Target, an anti-anti-sigma factor from Allokutzneria albata: MIRLPLSGVLNMASAPEVLRRVHRAVASAPRGTCVVLDLDDVVLLAAAGLTTLVAARQFGRAVGVPVRFVCTQPRLVKLIRQCGLEDELPVHHDAPTAVRGLPPAPRSPQ

Starting nanobody, numbered sequentially: EVQLVESGGGQVETGGSLRLSCQASGSLSGINLLAWFRQRPGKEREFVATIFQINNLTTYGSSVKGRFTISRDNAKSTVYLQMNSLKPEDTAVYYCYAATTGSESWGQGTQVTVSS

Predicted structure:
């Protein structure tokens, strides 16, 4: 796998660099390799940040390189759910789970 | 769902140029990324070029970088692929690709044939 740690604020201003990093990783990925975006140091996910992550995953899918997400921050996981993006941004608890492509942890009762 | 229609394919001699167009149904503002892929005879579909909606970042496959340029015209809901310095190995069916939140669409393809 290729692990890409993201940090800080994901918004319109930071999106270009995130997409450049993802494109570089996906374009250079050996066959059978996935790219894992690690969100655990992300402080804020703005709307443009969410769209950026969706676009990154869609790009990998179109090229044939899976792009997956790791995040243990309950606040960001809840934000993704509240925005209705659970299916577009399946988030895993750790890198081994993300690499295997297991379903995200079940939703907590609300 | 976005519908995509490619045009501009055809026959051209080595060293020539062609411009492909891809008309999208509706506004491009709802599309996260637009891309061109191609399928050469007997080969799997391969990445050619991408333009991301959020920042207009463009990226290219290594075999076409420096020769091909992807662009878009939001007023016409159209994405373009300018292909210069064409080679016989660029002979392929070229596909337009669009991804929105929750869906992906492929065009029907347009044939490009580069002769010696």
């Amino acid at each position: 796998m290729i692990r890409l740690p993201l940090s800080g604020v994901l918004n319109m201003a930071s999106a270009p660099e995130v997409l450049r990093r993802v494109h570089r990783a996906v374009a250079s990925a050996p066959r059978g390799t996935c790219v894992v975006l690690d969100l655990d140091d992300v402080v804020l996910l703005a709307a443009a940040g969410l769209t950026t992550l969706v676009a990154a995953r869609q790009f990998g899918r179109a090229v044939g390189v899976p792009v997956r997400f790791v995040c243990t921050q309950p606040r960001l996981v809840k934000l993704i759910r509240q925005c209705g993006l659970e299916d577009e941004l399946p988030v895993h608890h750790d890198a081994p789970t993300a690499v295997r492509g297991l379903p995200p942890a079940p939703r907590s009762p609300q | 769902e976005v519908q995509l229609v490619e045009s501009g394919g055809g026959q051209v001699e080595t060293g020539g140029s062609l411009r492909l167009s891809c008309q999208a149904s509706g506004s491009l503002s709802g599309i996260n990324l637009l891309a061109w892929f191609r399928q050469r005879p007997g080969k799997e579909r391969e990445f050619v070029a991408t333009i991301f909606q959020i920042n207009n970042l463009t990226t290219y496959g290594s075999s076409v970088k420096g020769r091909f340029t992807i662009s878009r015209d939001n007023a016409k809901s159209t994405v373009y692929l300018q292909m210069n310095s064409l080679k016989p190995e660029d002979t392929a069916v070229y596909y337009c690709y669009a991804a929105t939140t929750g869906s992906e669409s492929w065009g029907q393809g347009t044939q490009v044939t580069v002769s010696s």

The site is mostly helical. Target residues M12, A15, P16, L19, A55, F59, A62 and V63 offer a hydrophobic surface, accompanied by polar H23, Q58, R61 and E88. Nothing here is measured: all structures and binding effects are computed predictions. Each round makes swaps in the parent sequence, the best binder so far, and is judged against it.

Problem 1. In the binder's CDR2, L57 packs against target L19 and R20, and T59 hydrogen-bonds to target H23. CDR3's G102 grazes target Q58 and E88. Should I expect L57→S, T59→R and G102→L to boost binding?

Solution. No, expect a decline. The model cannot place this variant reliably. Serine gives up hydrophobic surface, and arginine may be too long to replace threonine's hydrogen bond.

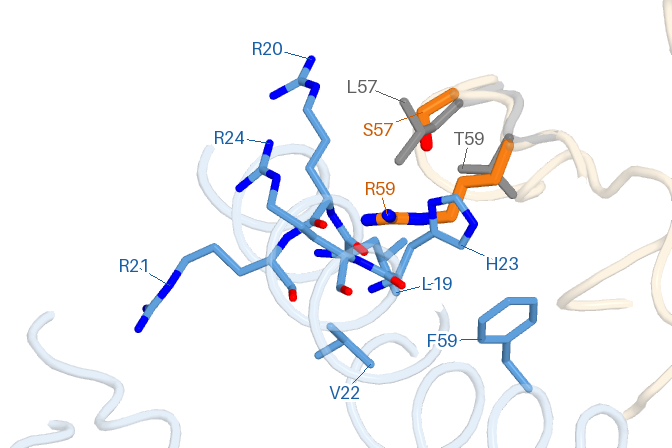
T59→R and L57→S overlaid on the parent pose near target L19, R20 and H23, with old side chains gray, new ones orange and target residues blue. Only one of the repeated predictions is pictured each time, with dashes for its possible hydrogen bonds; the text goes by what most predictions agree on, which may be fewer bonds.

Problem 2. CDR1's L33 rests on target A55, Q58 and F59, while binder T100 hydrogen-bonds to target Q58 through its backbone. Would ordering L33→F and T100→K give me a better predicted binder?

Solution. Yes, a far better one, and both swaps carry forward. Both positions keep their partners, while binder I54 gains target P16 and binder T101 gains target V54. Phenylalanine plausibly fills the space beside target F59 more fully, though lysine may also contribute.

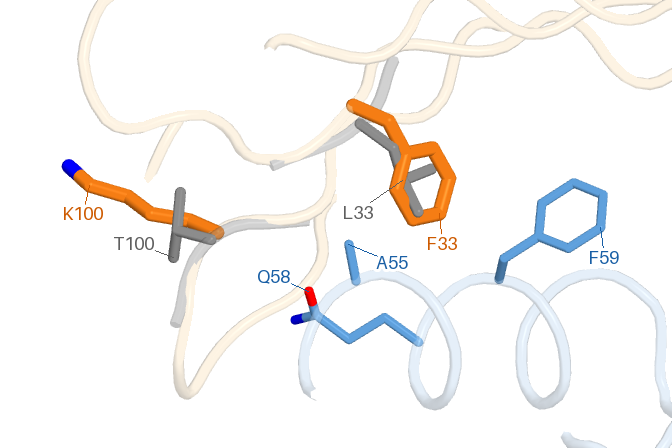
L33→F and T100→K beside target A55, Q58 and F59.

Problem 3. Binder F33 now covers target A55, Q58 and F59. Binder A99 packs against target Q58, and binder G102 brushes it. Is the interaction likely to be reinforced by F33→S, A99→G and G102→A?

Solution. No, it is likely to be badly undermined, and no dependable pose emerges. Removing both a ring and a methyl probably hollows out the packing around target Q58.

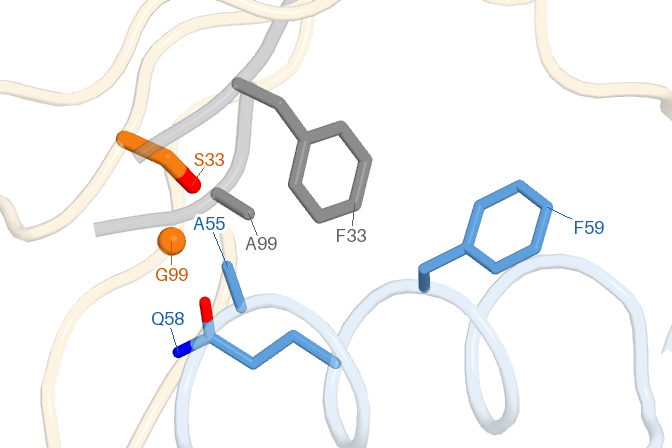
F33→S and A99→G beside target A55, Q58 and F59.

Problem 4. CDR2's F52 lies against target L19 and F59. Binder S103 and E104 only skim target Q58 and R61, respectively. Should I expect F52→L, S103→Y and E104→W to boost binding?

Solution. No, expect a steep decline, with the binder's placement uncertain. Leucine may cover the hydrophobic patch less well than a ring, and two large aromatics may crowd CDR3.

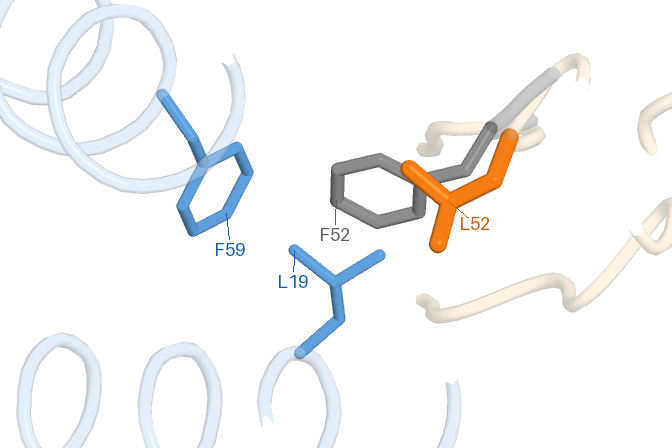
F52→L overlaid on the parent pose near target L19 and F59.

Problem 5. Binder I54 contacts target A15, P16 and T52, binder T101 meets target V54 and E88, and binder S103 grazes target Q58. Would ordering I54→S, T101→F and S103→Q give me a better predicted binder?

Solution. No, a much worse one, lacking a credible pose. Small, polar serine is probably a poor substitute on this largely nonpolar patch, although the CDR3 swaps could matter too.

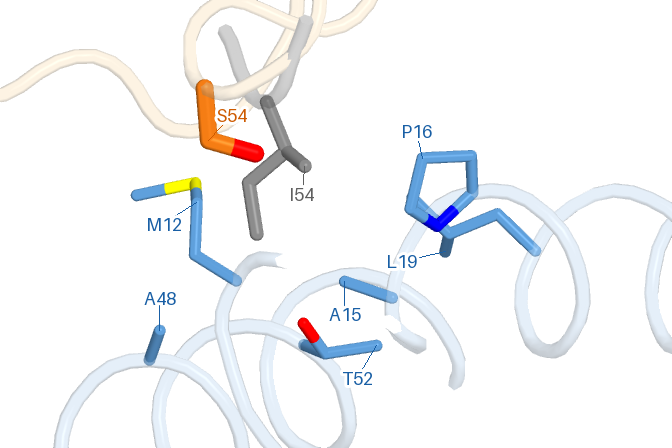
I54→S overlaid on the parent pose near target A15, P16 and T52.

Problem 6. Binder I54 sits on target A15, P16 and T52, binder L57 on target P16, L19 and R20, and CDR3's Y97 on target A62. Is the interaction likely to be reinforced by I54→M, L57→F and Y97→S?

Solution. No, it is likely to be severely weakened, and the model settles on no pose. Both CDR2 swaps stay hydrophobic, so their shape may be at fault, or else the loss of the ring over target A62.

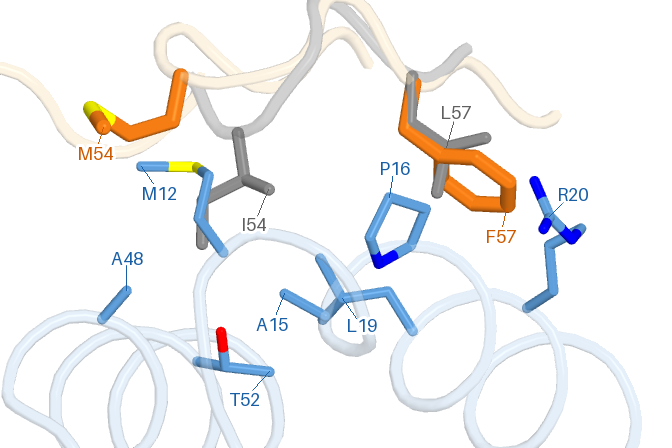
I54→M and L57→F overlaid on the parent pose near target P16, L19 and T52.

Problem 7. CDR1's N32 touches target A55 and hydrogen-bonds to target Q58. Binder F52 covers target L19 and F59, and binder G102 lies at the fringe. Should I expect N32→Y, F52→T and G102→P to boost binding?

Solution. No, expect a large drop and no reliable pose. The swaps remove a hydrogen-bonding amide, strip away a ring and stiffen CDR3, any of which could be responsible.

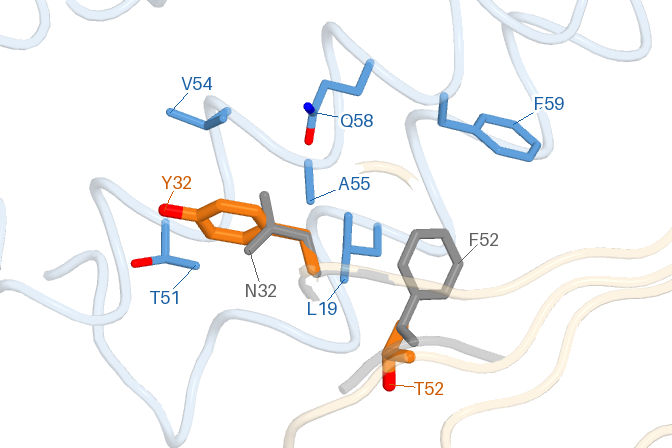
N32→Y and F52→T overlaid on the parent pose near target L19, Q58 and F59.

Problem 8. Binder Y97 leans on target A62. Binder K100's backbone bonds to target Q58, which binder S103 brushes. Would ordering Y97→F, K100→G and S103→T give me a better predicted binder?

Solution. No, a far worse one. All three positions keep their contacts, and only binder T101's packing on target V54 disappears. That hardly explains so large a fall, though glycine may loosen the loop.

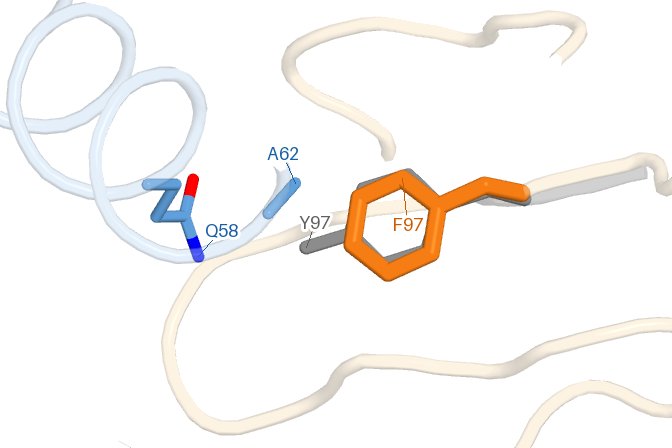
Y97→F beside target Q58 and A62.

Problem 9. Binder F33 packs against target A55, Q58 and F59, while binder T50 and S103 skim target F59 and Q58, respectively. Is the interaction likely to be reinforced by F33→Y, T50→K and S103→K?

Solution. No, it is likely to suffer greatly, and the pose becomes uncertain. Bringing a hydroxyl and a charge toward target F59 may bury groups that prefer water.

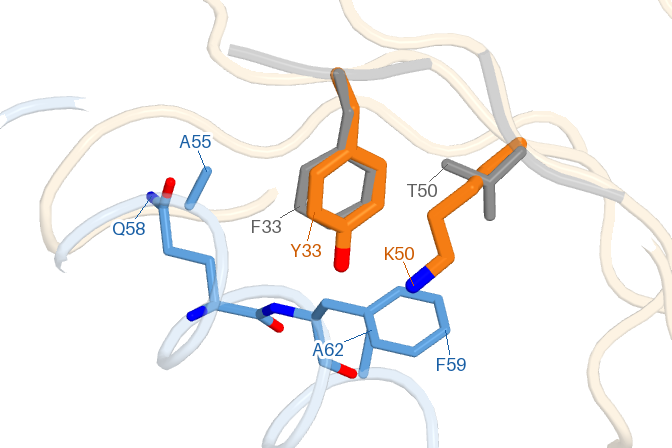
F33→Y and T50→K overlaid on the parent pose near target A55, Q58 and F59.

Problem 10. Binder F33 rests on target A55, Q58 and F59, and binder I54 on target A15, P16 and T52. Should I expect F33→Y and I54→L to boost binding?

Solution. No, expect a sharp decline, without a trustworthy pose. Both swaps are conservative, but tyrosine's hydroxyl may find neither room nor a partner, and leucine branches differently from isoleucine.

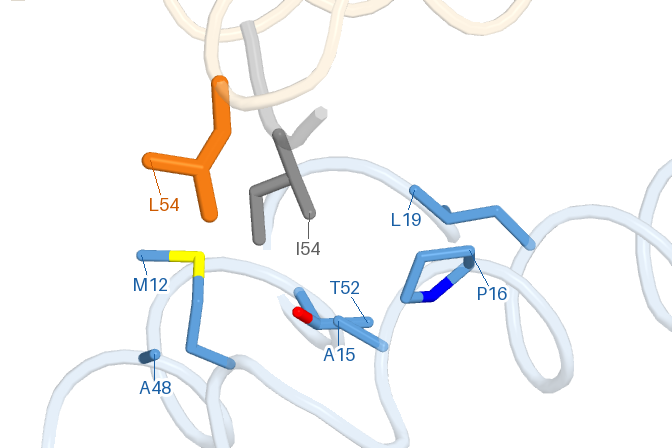
I54→L overlaid on the parent pose near target A15, P16 and T52.

Problem 11. Binder L57 contacts target P16, L19 and R20, and binder A99 tucks against target Q58. Would ordering L57→Q and A99→L give me a better predicted binder?

Solution. No, a much worse one that the model cannot position with confidence. Glutamine is polar for this patch, and leucine may overfill alanine's space.

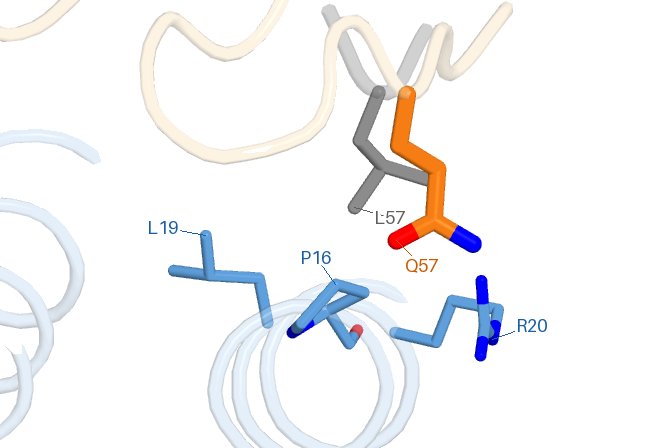
L57→Q overlaid on the parent pose near target P16, L19 and R20.

Problem 12. Binder F33, A99 and, faintly, S103 all meet target Q58. Is the interaction likely to be reinforced by F33→L, A99→K and S103→I?

Solution. No, it is likely to be heavily undermined, with no firm pose. The starting design holds a pose with L33, so the bulkier CDR3 residues probably share the blame.

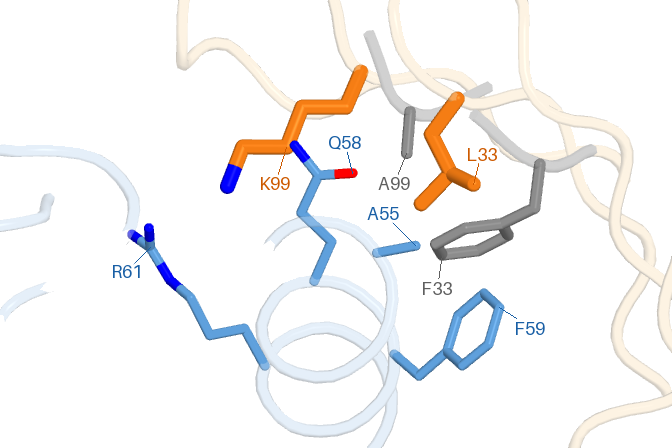
F33→L and A99→K beside target Q58, F59 and R61.

Problem 13. Binder F33 covers target A55, Q58 and F59, binder T101 touches target V54 and E88, and binder G102 grazes target Q58 and E88. Should I expect F33→Y, T101→L and G102→N to boost binding?

Solution. No, expect a major decline, again with uncertain placement. Every variant with Y33 loses its pose, which casts suspicion on the hydroxyl, although that swap is never made alone.

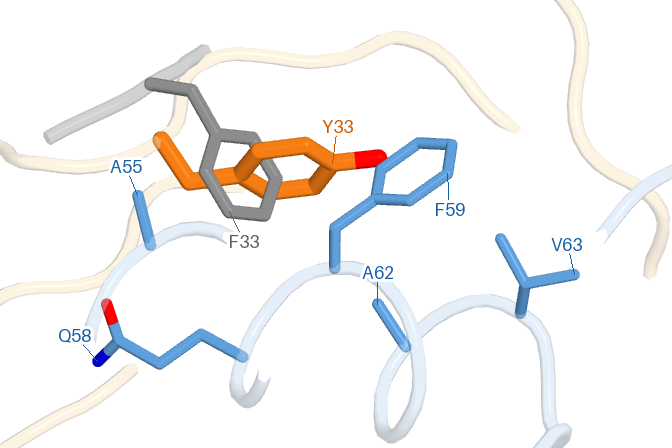
F33→Y overlaid on the parent pose near target A55, F59 and A62.

Problem 14. CDR1's L34 has no steady target contact. Binder L57 packs against target P16, L19 and R20, and binder E104 brushes target R61. Would ordering L34→V, L57→V and E104→D give me a better predicted binder?

Solution. Yes, a better one, and all three swaps join the parent sequence. Binder V57 keeps target P16 and L19 but releases R20, while binder V34 and D104 make no steady contact. Framework E44 gains a salt bridge to target R31, binder F52 gains target A55, and binder I54 trades target P16 for T51. Shorter side chains may let the nanobody settle differently, but no single swap can be credited.

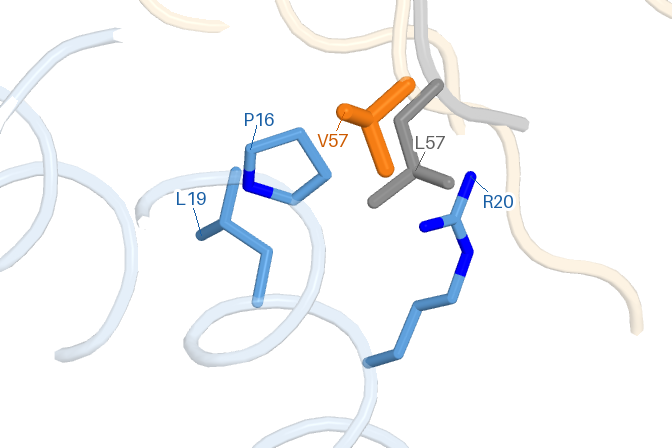
L57→V beside target P16, L19 and R20.

Problem 15. Binder Y97 rests on target A62, and binder G102 skims target Q58 and E88. Is the interaction likely to be reinforced by Y97→N and G102→Y?

Solution. No, it is likely to be greatly weakened. Binder Y102 does pack against target L85 and E88, and framework F47 gains target V63. However, binder N97 hardly reaches target A62, and binder T101 loses target E88. The new packing apparently cannot make up for losing the ring at 97 or glycine's flexibility.

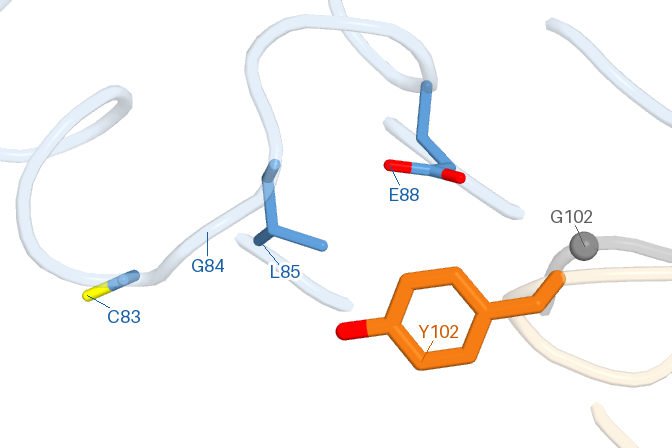
G102→Y beside target L85 and E88.

Problem 16. Binder F33 contacts target A55, Q58 and F59, binder I54 now meets target T51 and T52, and binder T101 touches target E88. Should I expect F33→V, I54→L and T101→Y to boost binding?

Solution. No, expect a steep decline and no convincing pose. Valine probably underfills the ring's space, while tyrosine may crowd the CDR3 edge.

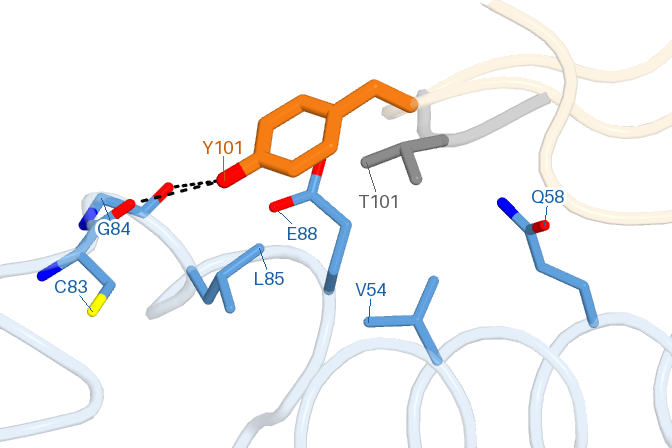
T101→Y beside target V54, L85 and E88.

Problem 17. CDR1's G30 makes no steady contact, and binder F52 covers target L19, A55 and F59. Binder N55 packs against target M12 and P16 and hydrogen-bonds to M12's backbone. Would ordering G30→S, F52→Y and N55→G give me a better predicted binder?

Solution. Yes, a better one, and all three swaps are kept. Binder Y52 retains target L19 and A55 and leaves F59 for H23, packing against it and hydrogen-bonding to it. Binder G55 only grazes target M12, and binder S30 makes no steady contact. Binder F47 and Y60 lose target H23, and binder I54 loses target T52. The new hydroxyl's polar partner plausibly helps outweigh these losses, though the swaps are not separated.

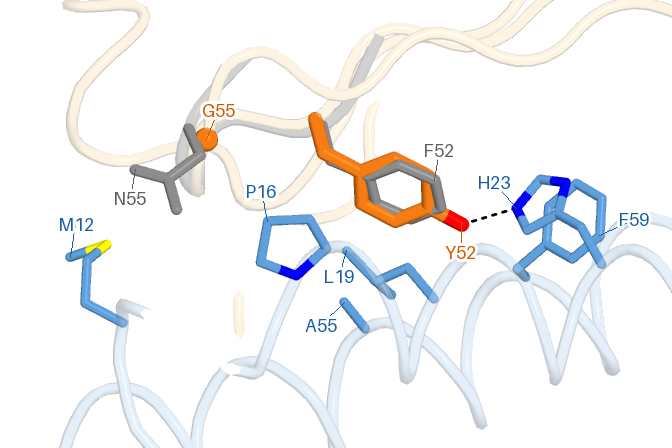
F52→Y and N55→G beside target M12, L19 and H23.

Problem 18. Binder I54 packs against target M12, A48 and T51, and binder T101 brushes target V54, Q58, L85 and E88. Is the interaction likely to be reinforced by I54→L and T101→A?

Solution. No, it is likely undermined. Binder L54 exchanges target A48 for T52, and binder A101 grazes only target Q58. A salt bridge forms between binder D104 and target R61, but seemingly cannot offset the altered packing.

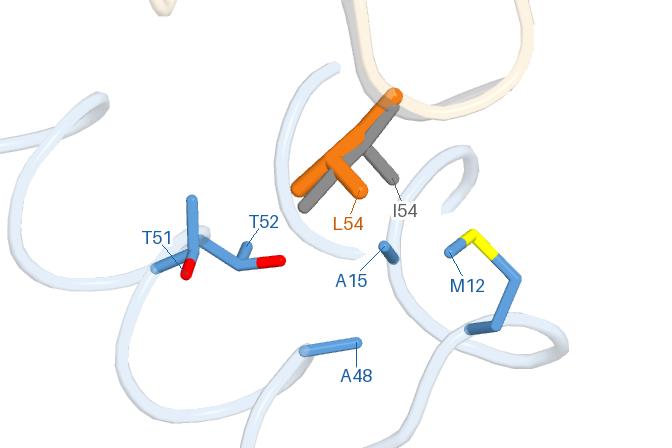
I54→L beside target M12, A48, T51 and T52.

The best design comes from round 17 and is predicted to bind far better than the start: EVQLVESGGGQVETGGSLRLSCQASGSLSSINFVAWFRQRPGKEREFVATIYQIGNVTTYGSSVKGRFTISRDNAKSTVYLQMNSLKPEDTAVYYCYAAKTGSDSWGQGTQVTVSS

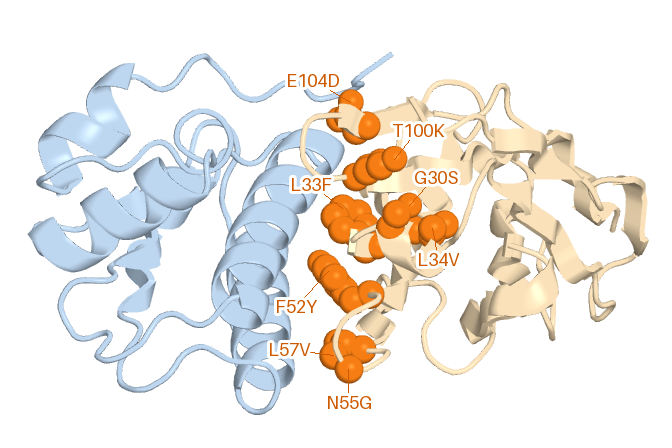
The final complex, with the target pale blue, the binder pale orange and side chains that differ from the start as orange spheres.

The predictions favor a binder with aromatic rings on the target's helices: F33 against target A55, Q58 and F59, Y52 against target L19 and H23, and Y97 against target A62. Branched hydrophobes suit the neighboring surface, with binder I54 on target M12, A48 and T51 and binder V57 on target P16 and L19. Framework F37 and F47 extend the packing over target F59, A62 and V63.

Polar contacts center on target Q58, held by binder N32 and by backbone hydrogen bonds at K100 and S103, and on target H23, held by binder Y52 and T59. Framework E44 pairs with target R31.

Since swaps always come in groups, the cautions are inferences. The predictions favor avoiding tyrosine or small residues at binder position 33, losing the rings at 52 or 97, replacing I54, making 57 polar, and adding bulk at 99 or 101 to 103.